# Reading a nanobody interface on a Gordonia peptidase M41 protein

The surface this nanobody covers on its target, a peptidase M41 domain-containing protein from Gordonia, has two main parts: an extended N-terminal segment with exposed backbone, and a helix face where small residues lie among larger polar and aromatic ones.

Target sequence: MTTTHTVDRAQLAVAVHEAAHAVAGFVHGREIERVRLIDGDPEHAGACEFGHHPGGVPPVAVYAGTAAELRFSLGRRPTAHDVSARLAVHRDDRAMVASAGPYDLDHARGLVDRTWPAICELAAQLYGFAEVGPGDVLRALRVPSGARADACLADLRAGRRELAAREAHRMS

Starting nanobody: QVQLQESGGGLVQAGGSLRLSCAVSGIAASELFIYWYRQAPGKQRELVAIIYISGRTNYADSAKGRFTISRDNTKNTVYLQMDNLKPEDTAVYYCNALTEDHEYWGQGTQVTVSS

Backbone model:
Amino acid sequence: MTTTHTVDRAQLAVAVHEAAHAVAGFVHGREIERVRLIDGDPEHAGACEFGHHPGGVPPVAVYAGTAAELRFSLGRRPTAHDVSARLAVHRDDRAMVASAGPYDLDHARGLVDRTWPAICELAAQLYGFAEVGPGDVLRALRVPSGARADACLADLRAGRRELAAREAHRMS
Amino acid sequence: QVQLQESGGGLVQAGGSLRLSCAVSGIAASELFIYWYRQAPGKQRELVAIIYISGRTNYADSAKGRFTISRDNTKNTVYLQMDNLKPEDTAVYYCNALTEDHEYWGQGTQVTVSS
């Protein structure tokens, strides 16, 4: 006998947001220390922790979190206006992109589209395990080991690479 | 009316193998994130493995190298192959599935590993 529960959409939305931070930060040269959901913290429902970097958190990673969360909430790709409007009321994220330009926003929306399967996999892992590490991000993005890793990441940044939603298989 | 039905549990000697099945009805298994959890007596429930919509998988450290989660789309069934079983693997194993709106749990199947 199957037991059914309504999914906690607020928690899943946080998971999507944090997964997208991790993906975009990693693709843009940040080291992932830990991504987690935080139970019982009224101010912080999740955290994506990067290693130290003199450039801080890149604006594209901040935009990617909001863009991915909106895609989940809206059930469609968000427009640049959708993202900008959401950021206007989200003080912490808005401050982190205060000096960013419209290129960073468009870039983040495109990256979220190209990496959406990885974002969804990491969000499902966060929802189940409450934690994601750097190895998980590598696997979700299908980054090869060794010398080809840097080229793979550069292709994601440049728009030359897009992840497939599922493995190819014979259907019907 | 999504349904999950687990099967394949039982008694096995240490070092042995079992394959658990989670038969899915009401939706294609390939449209779900599907998890295996387990709960031993007196312990909290722990996640063992996940299979993503893409077919990719992830495992808890306790399961890596010994357990394999897989999906057969023609049978609409997700499996947990458990090899080199140890007494500490003794638990009730649950199939769990996630959509954007709903979370589904099977009834559980008992796995007992004797030394």

Every structure and outcome here reflects a prediction model's view of the interface, not a laboratory result. Numbering runs sequentially along each chain and follows no antibody scheme.

At the start, the binder's CDR3 and neighboring Trp105 pair backbone to backbone with target Thr3, His5 and Val7. Binder Phe33, Tyr35, Leu47 and CDR2 cover the target helix from Cys120 to Phe129. Each variant is built on, and compared with, the current lead, which is initially this design.

## The helix face and its edges

The predicted effect of Y59F/L98V on affinity is detrimental. Leu98 in CDR3 rests against target Val7 and Tyr127, linking the two surfaces, while Tyr59 in CDR2 only grazes target Phe129. The variant cannot be placed reliably. Valine may be too short to make that link, but the swaps are not tested separately.

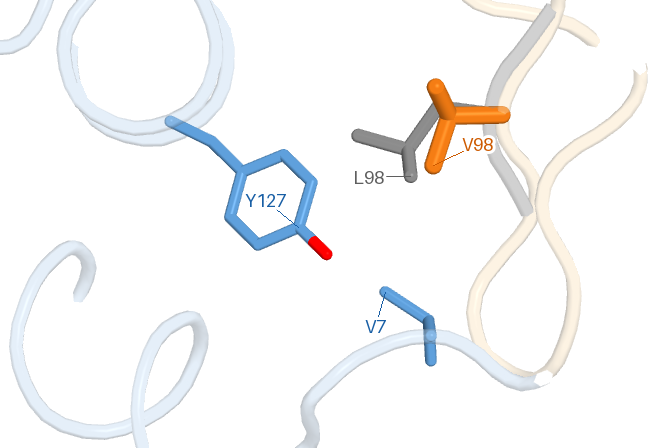
L98V laid onto the earlier design's pose near target Val7 and Tyr127, with the old side chain gray, the new one orange and target residues blue. Here and below, any dashes link polar atoms that lie close in one sampled model; a bond that most other predictions lack is treated as absent in the text.

If Y52D is made, binding is predicted to be poorer. Tyr52 in CDR2 lies on target Glu121 and Ala124 and hydrogen-bonds to Gln125. With aspartate, no dependable pose emerges, plausibly because the ring is gone and a negative charge faces Glu121.

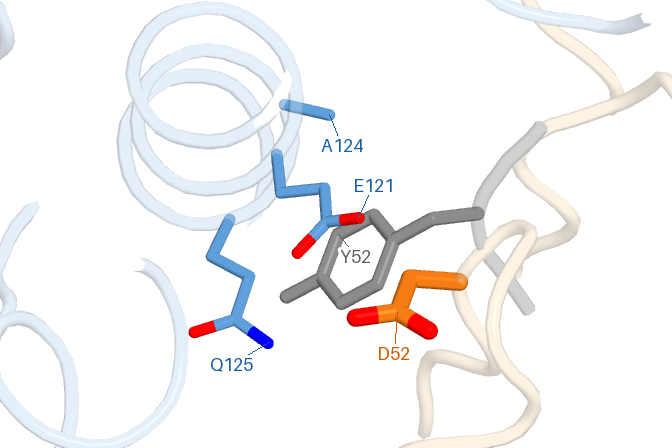
Y52D beside target Glu121, Ala124 and Gln125.

Y52I/N58F is predicted to underperform the current lead. Both original CDR2 residues hydrogen-bond to target Gln125, which neither new side chain can do. The variant's placement is uncertain, so lost bonds cannot be distinguished from poor fit.

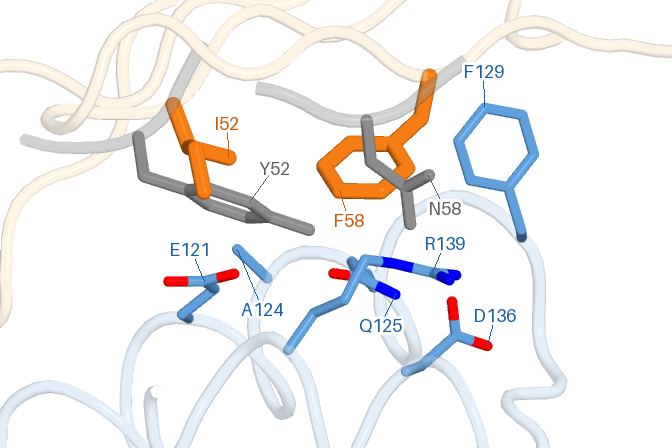
Y52I/N58F around target Glu121, Gln125 and Phe129.

The expected effect of E31D/Y52F/N58S on affinity is beneficial, and it becomes the current lead. In CDR1, Glu31 has no steady partner, whereas Asp31 forms a salt bridge with target Arg166. Phe52 keeps the ring on the helix, and both it and Ser58 touch target Gln125 without the former hydrogen bonds. Binder Arg56 gains a bond to the backbone of target Arg139. The Gln125 bonds thus appear dispensable, although no single swap can take the credit.

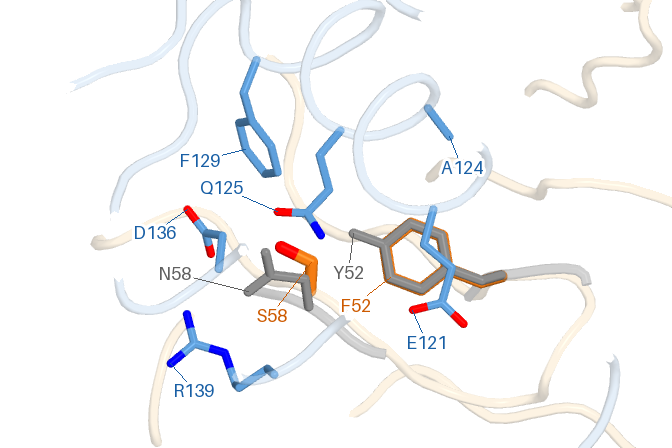
Y52F/N58S against target Glu121, Ala124 and Gln125.

With R56L/S58T, binding is predicted to be much poorer. Arg56 in CDR2 pairs with target Glu121 and bonds to the Arg139 backbone, though it sits near the like-charged Arg142. Leucine can make neither polar contact, and Thr58 adds a branch where serine meets target Gln125. Either might explain why the variant finds no convincing pose.

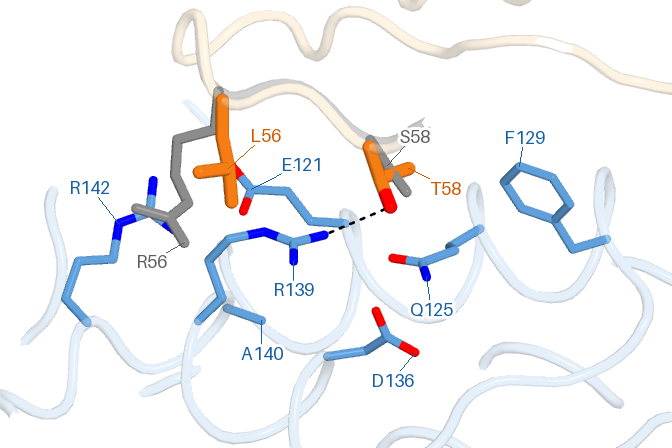
R56L/S58T near target Glu121, Gln125, Arg139 and Arg142.

S58G is computed to underperform the current lead. Glycine loses serine's contact with target Gln125, and binder Ala60 leaves target Phe129. Added backbone flexibility may loosen this end of CDR2.

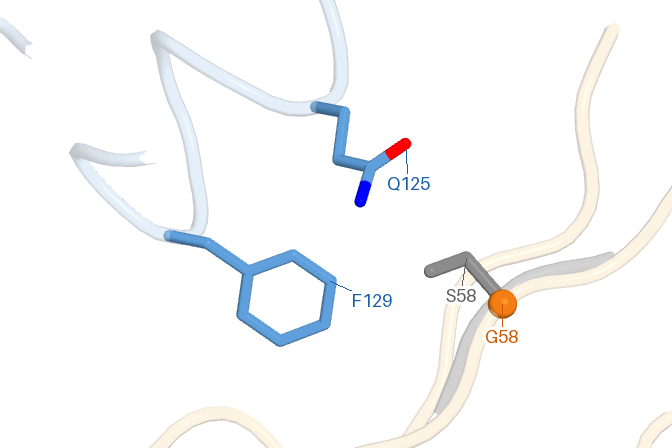
S58G beside target Gln125 and Phe129.

## Contacts around CDR1 and CDR3

For S30Y/D101N, the predicted effect on affinity is beneficial, and both swaps join the current lead. Tyr30 in CDR1 keeps the backbone hydrogen bond to target Arg166 and adds packing against it, a role that suits a flat ring. Asn101 in CDR3 preserves the backbone pairing with target Val7 while exchanging a salt bridge to Arg9 for a hydrogen bond. Either swap, or both, could supply the gain.

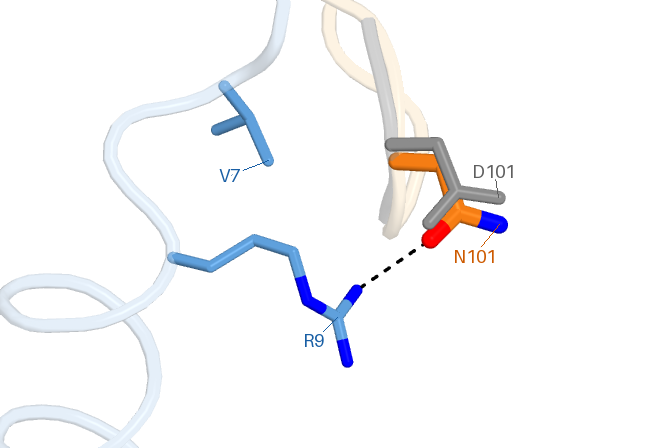
D101N beside target Val7 and Arg9.

If L98F is made, binding is expected to be much poorer. Phe98 still touches target Tyr127 but meets Ala124 in place of Val7, and binder Glu103 loses its hydrogen bond to Tyr127. Together with the valine variant, this suggests a space fitted to leucine's size and shape.

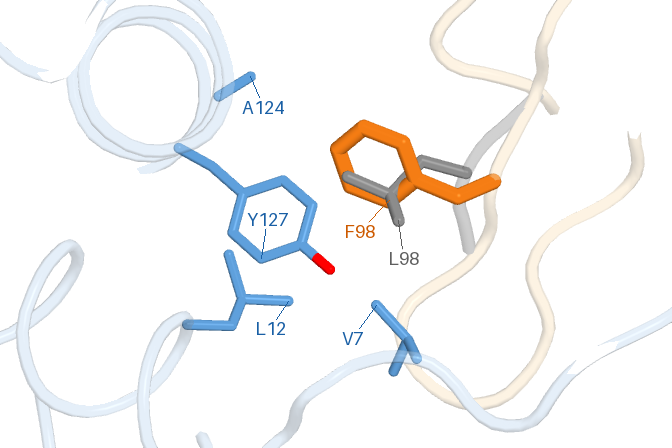
L98F among target Val7, Leu12, Ala124 and Tyr127.

Y35F falls below the current lead in predicted binding. Tyr35 in CDR1 hydrogen-bonds to the backbone of target Ala124, whereas phenylalanine merely brushes Ala124 and Gly128. The bond from binder Glu103 to target Tyr127 also disappears. Since only a hydroxyl is removed, that group probably anchors the ring.

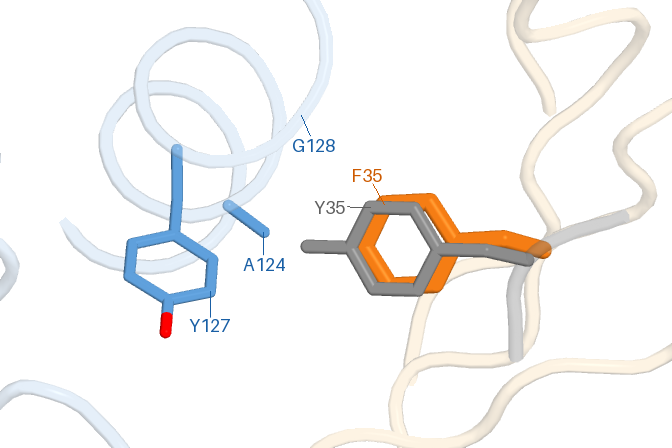
Y35F near target Ala124, Tyr127 and Gly128.

## The CDR2 turn

The modelled effect of G55I on affinity is strongly detrimental. Gly55's backbone hydrogen bond to target Arg170 gives way to isoleucine packing. Binder Arg56 lets go of the target Arg139 backbone and pairs with Glu167. A branched residue may distort a turn that suits glycine, at a cost the new contacts do not repay.

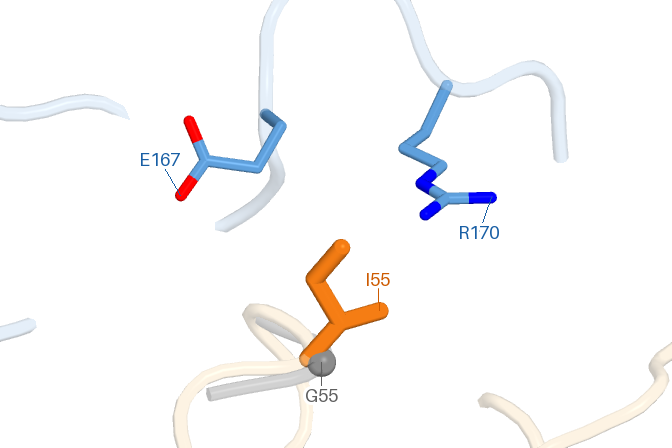
G55I beside target Glu167 and Arg170.

With S54I/E103G, predicted binding is much poorer. Ser54 in CDR2 hydrogen-bonds to target Glu121, while Glu103 in CDR3 bonds to target Tyr127 and the His5 backbone. Their replacements make only glancing contacts. Two separate regions lose hydrogen bonds, so the cost cannot be assigned to one.

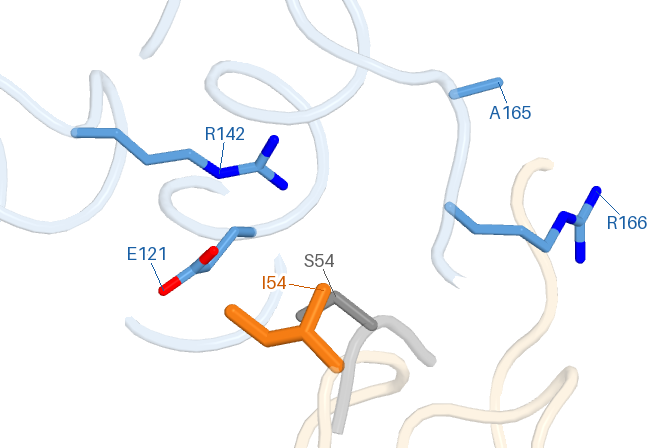
S54I near target Glu121, Arg142 and Arg166.

F52Q/S54K/H102N is predicted to underperform the current lead by a wide margin. It removes the binder's Phe52 ring from the helix, its Ser54 hydroxyl from target Glu121 and its His102 ring from target Thr4. Lysine could in principle pair with Glu121, but there is no trustworthy pose to support that idea.

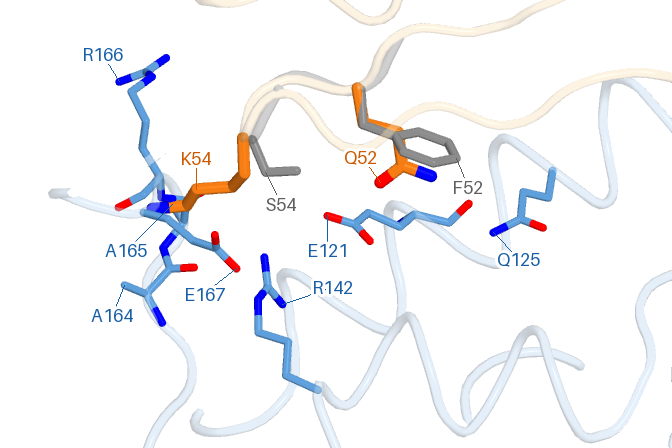
F52Q/S54K laid onto the earlier design's pose near target Glu121, Gln125 and Arg142.

## Across the helix and N-terminal segment

The expected effect of D31F/Y59G on affinity is strongly detrimental. Phenylalanine cannot keep Asp31's salt bridge to target Arg166. Tyr59 hardly meets target Phe129, but its ring may support the nanobody's own fold. With the complex unresolved, both explanations remain open.

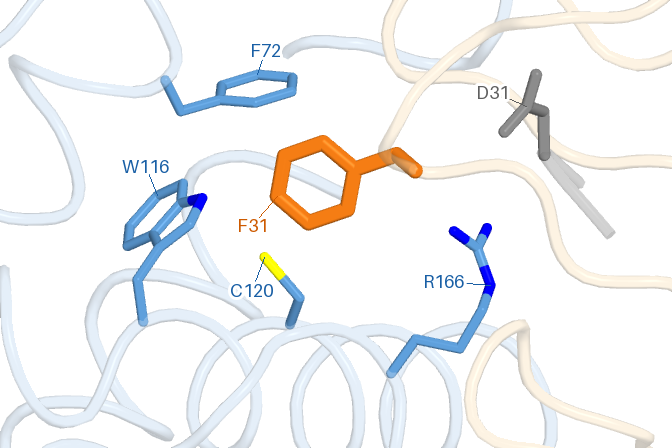
D31F laid onto the earlier design's pose near target Phe72, Trp116, Cys120 and Arg166.

If I50V/L98P/Y104G is made, binding is predicted to be much poorer. All three original residues provide packing: Ile50 against target Gln125 and Phe129, Leu98 against target Val7 and Tyr127, and Tyr104 against target Thr4. The variant has no reliable placement. Besides trimming these side chains, it introduces proline and glycine, which may unsettle CDR3's backbone pairing.

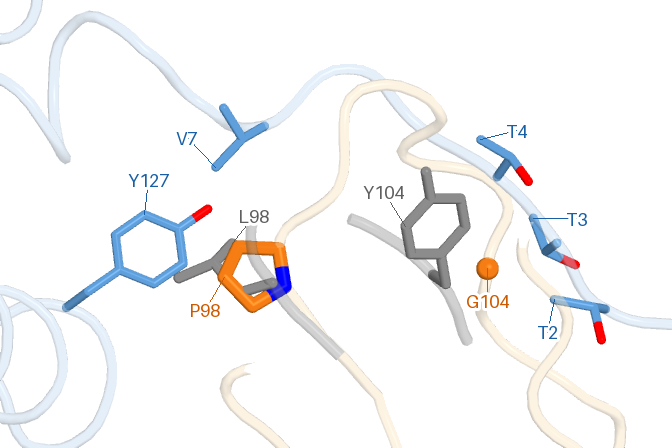
L98P/Y104G laid onto the earlier design's pose near target Thr4, Val7 and Tyr127.

Y104Q trails the current lead in computed binding. In CDR3, ring packing against target Thr4 becomes a glutamine hydrogen bond. An exposed hydrogen bond competes with water, so it may be worth less than the packing it replaces.

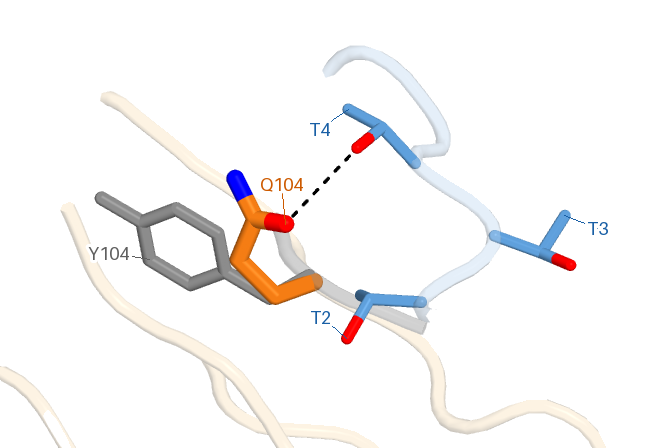
Y104Q along target Thr2, Thr3 and Thr4.

For F33T, the predicted effect on affinity is strongly detrimental. Phe33 in CDR1 covers target Cys120 and Ala124, while threonine scarcely reaches Ala124. These small target residues seem to need a large hydrophobic partner to fill the space above them.

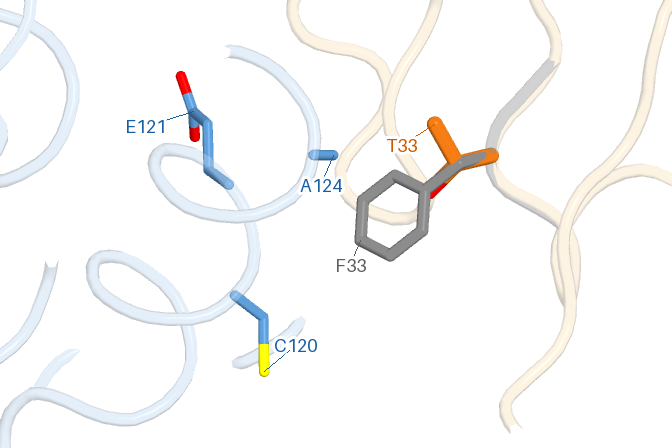
F33T over target Cys120, Glu121 and Ala124.

With Y35D/S58K/E103V, binding is expected to be much poorer. Aspartate is probably too short to reproduce Tyr35's bond to target Ala124, lysine adds bulk and charge beside target Gln125, and valine cannot make Glu103's side-chain bond to target Tyr127. No clear pose emerges to separate these effects.

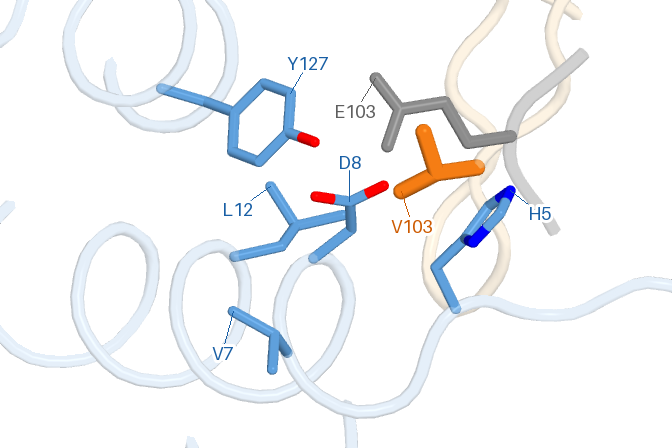
E103V near target His5, Val7 and Tyr127.

## The arginine-rich patch facing CDR2

R56S is predicted to outperform the current lead by a wide margin, and it is kept. Arg56's salt bridge to target Glu121 and bond to the Arg139 backbone are lost. Ser56 still touches target Arg139 and now hydrogen-bonds to Arg142, previously a like-charged neighbor. Binder Ser54 also gains a backbone bond to target Arg142, while binder Phe52 and Phe33 add packing on target Arg139 and Glu121, respectively.

Relief of repulsion and crowding probably lets the loop settle. Leucine also removes the charge, in the unsuccessful R56L/S58T, but it lacks a hydroxyl and comes with a second swap.

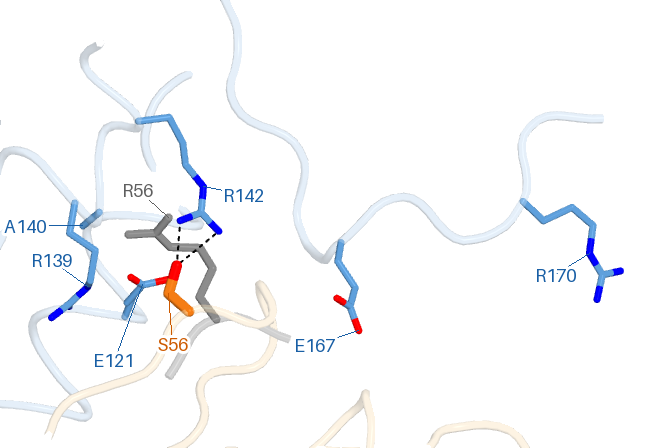
R56S among target Glu121, Arg139 and Arg142.

## What this surface asks of a binder

The best design overall carries S30Y/E31D/Y52F/R56S/N58S/D101N. It is predicted to bind far better than the starting nanobody, with a confidently modelled interface.

Final sequence: QVQLQESGGGLVQAGGSLRLSCAVSGIAAYDLFIYWYRQAPGKQRELVAIIFISGSTSYADSAKGRFTISRDNTKNTVYLQMDNLKPEDTAVYYCNALTENHEYWGQGTQVTVSS

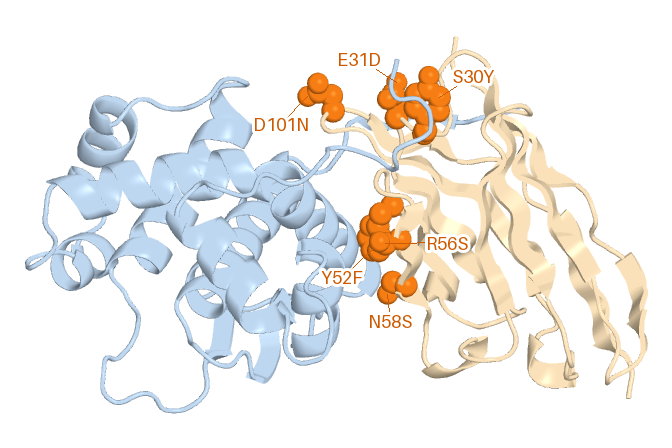
The whole final complex, with the target pale blue, the binder pale orange and side chains that differ from the start as orange spheres.

On the target helix, the predictions favor aromatic rings at binder positions 33 and 52, the hydroxyl of Tyr35, and Leu98 bridging target Val7 and Tyr127. Along the N-terminal segment, they favor intact CDR3 backbone pairing, with binder Tyr104 on target Thr4 and binder Glu103 reaching across to target Tyr127.

In CDR2, small residues fare best at 54, 55, 56 and 58, with glycine in the turn at 55 and serine at the others. Binder Tyr30 and Asp31 appear to suit target Arg166, although each arrives alongside other swaps.

The predictions disfavor arginine facing target Arg142, aspartate at binder position 52, bulky hydrophobic residues in the CDR2 turn, resizing binder Leu98, and trading the packing rings for smaller polar side chains.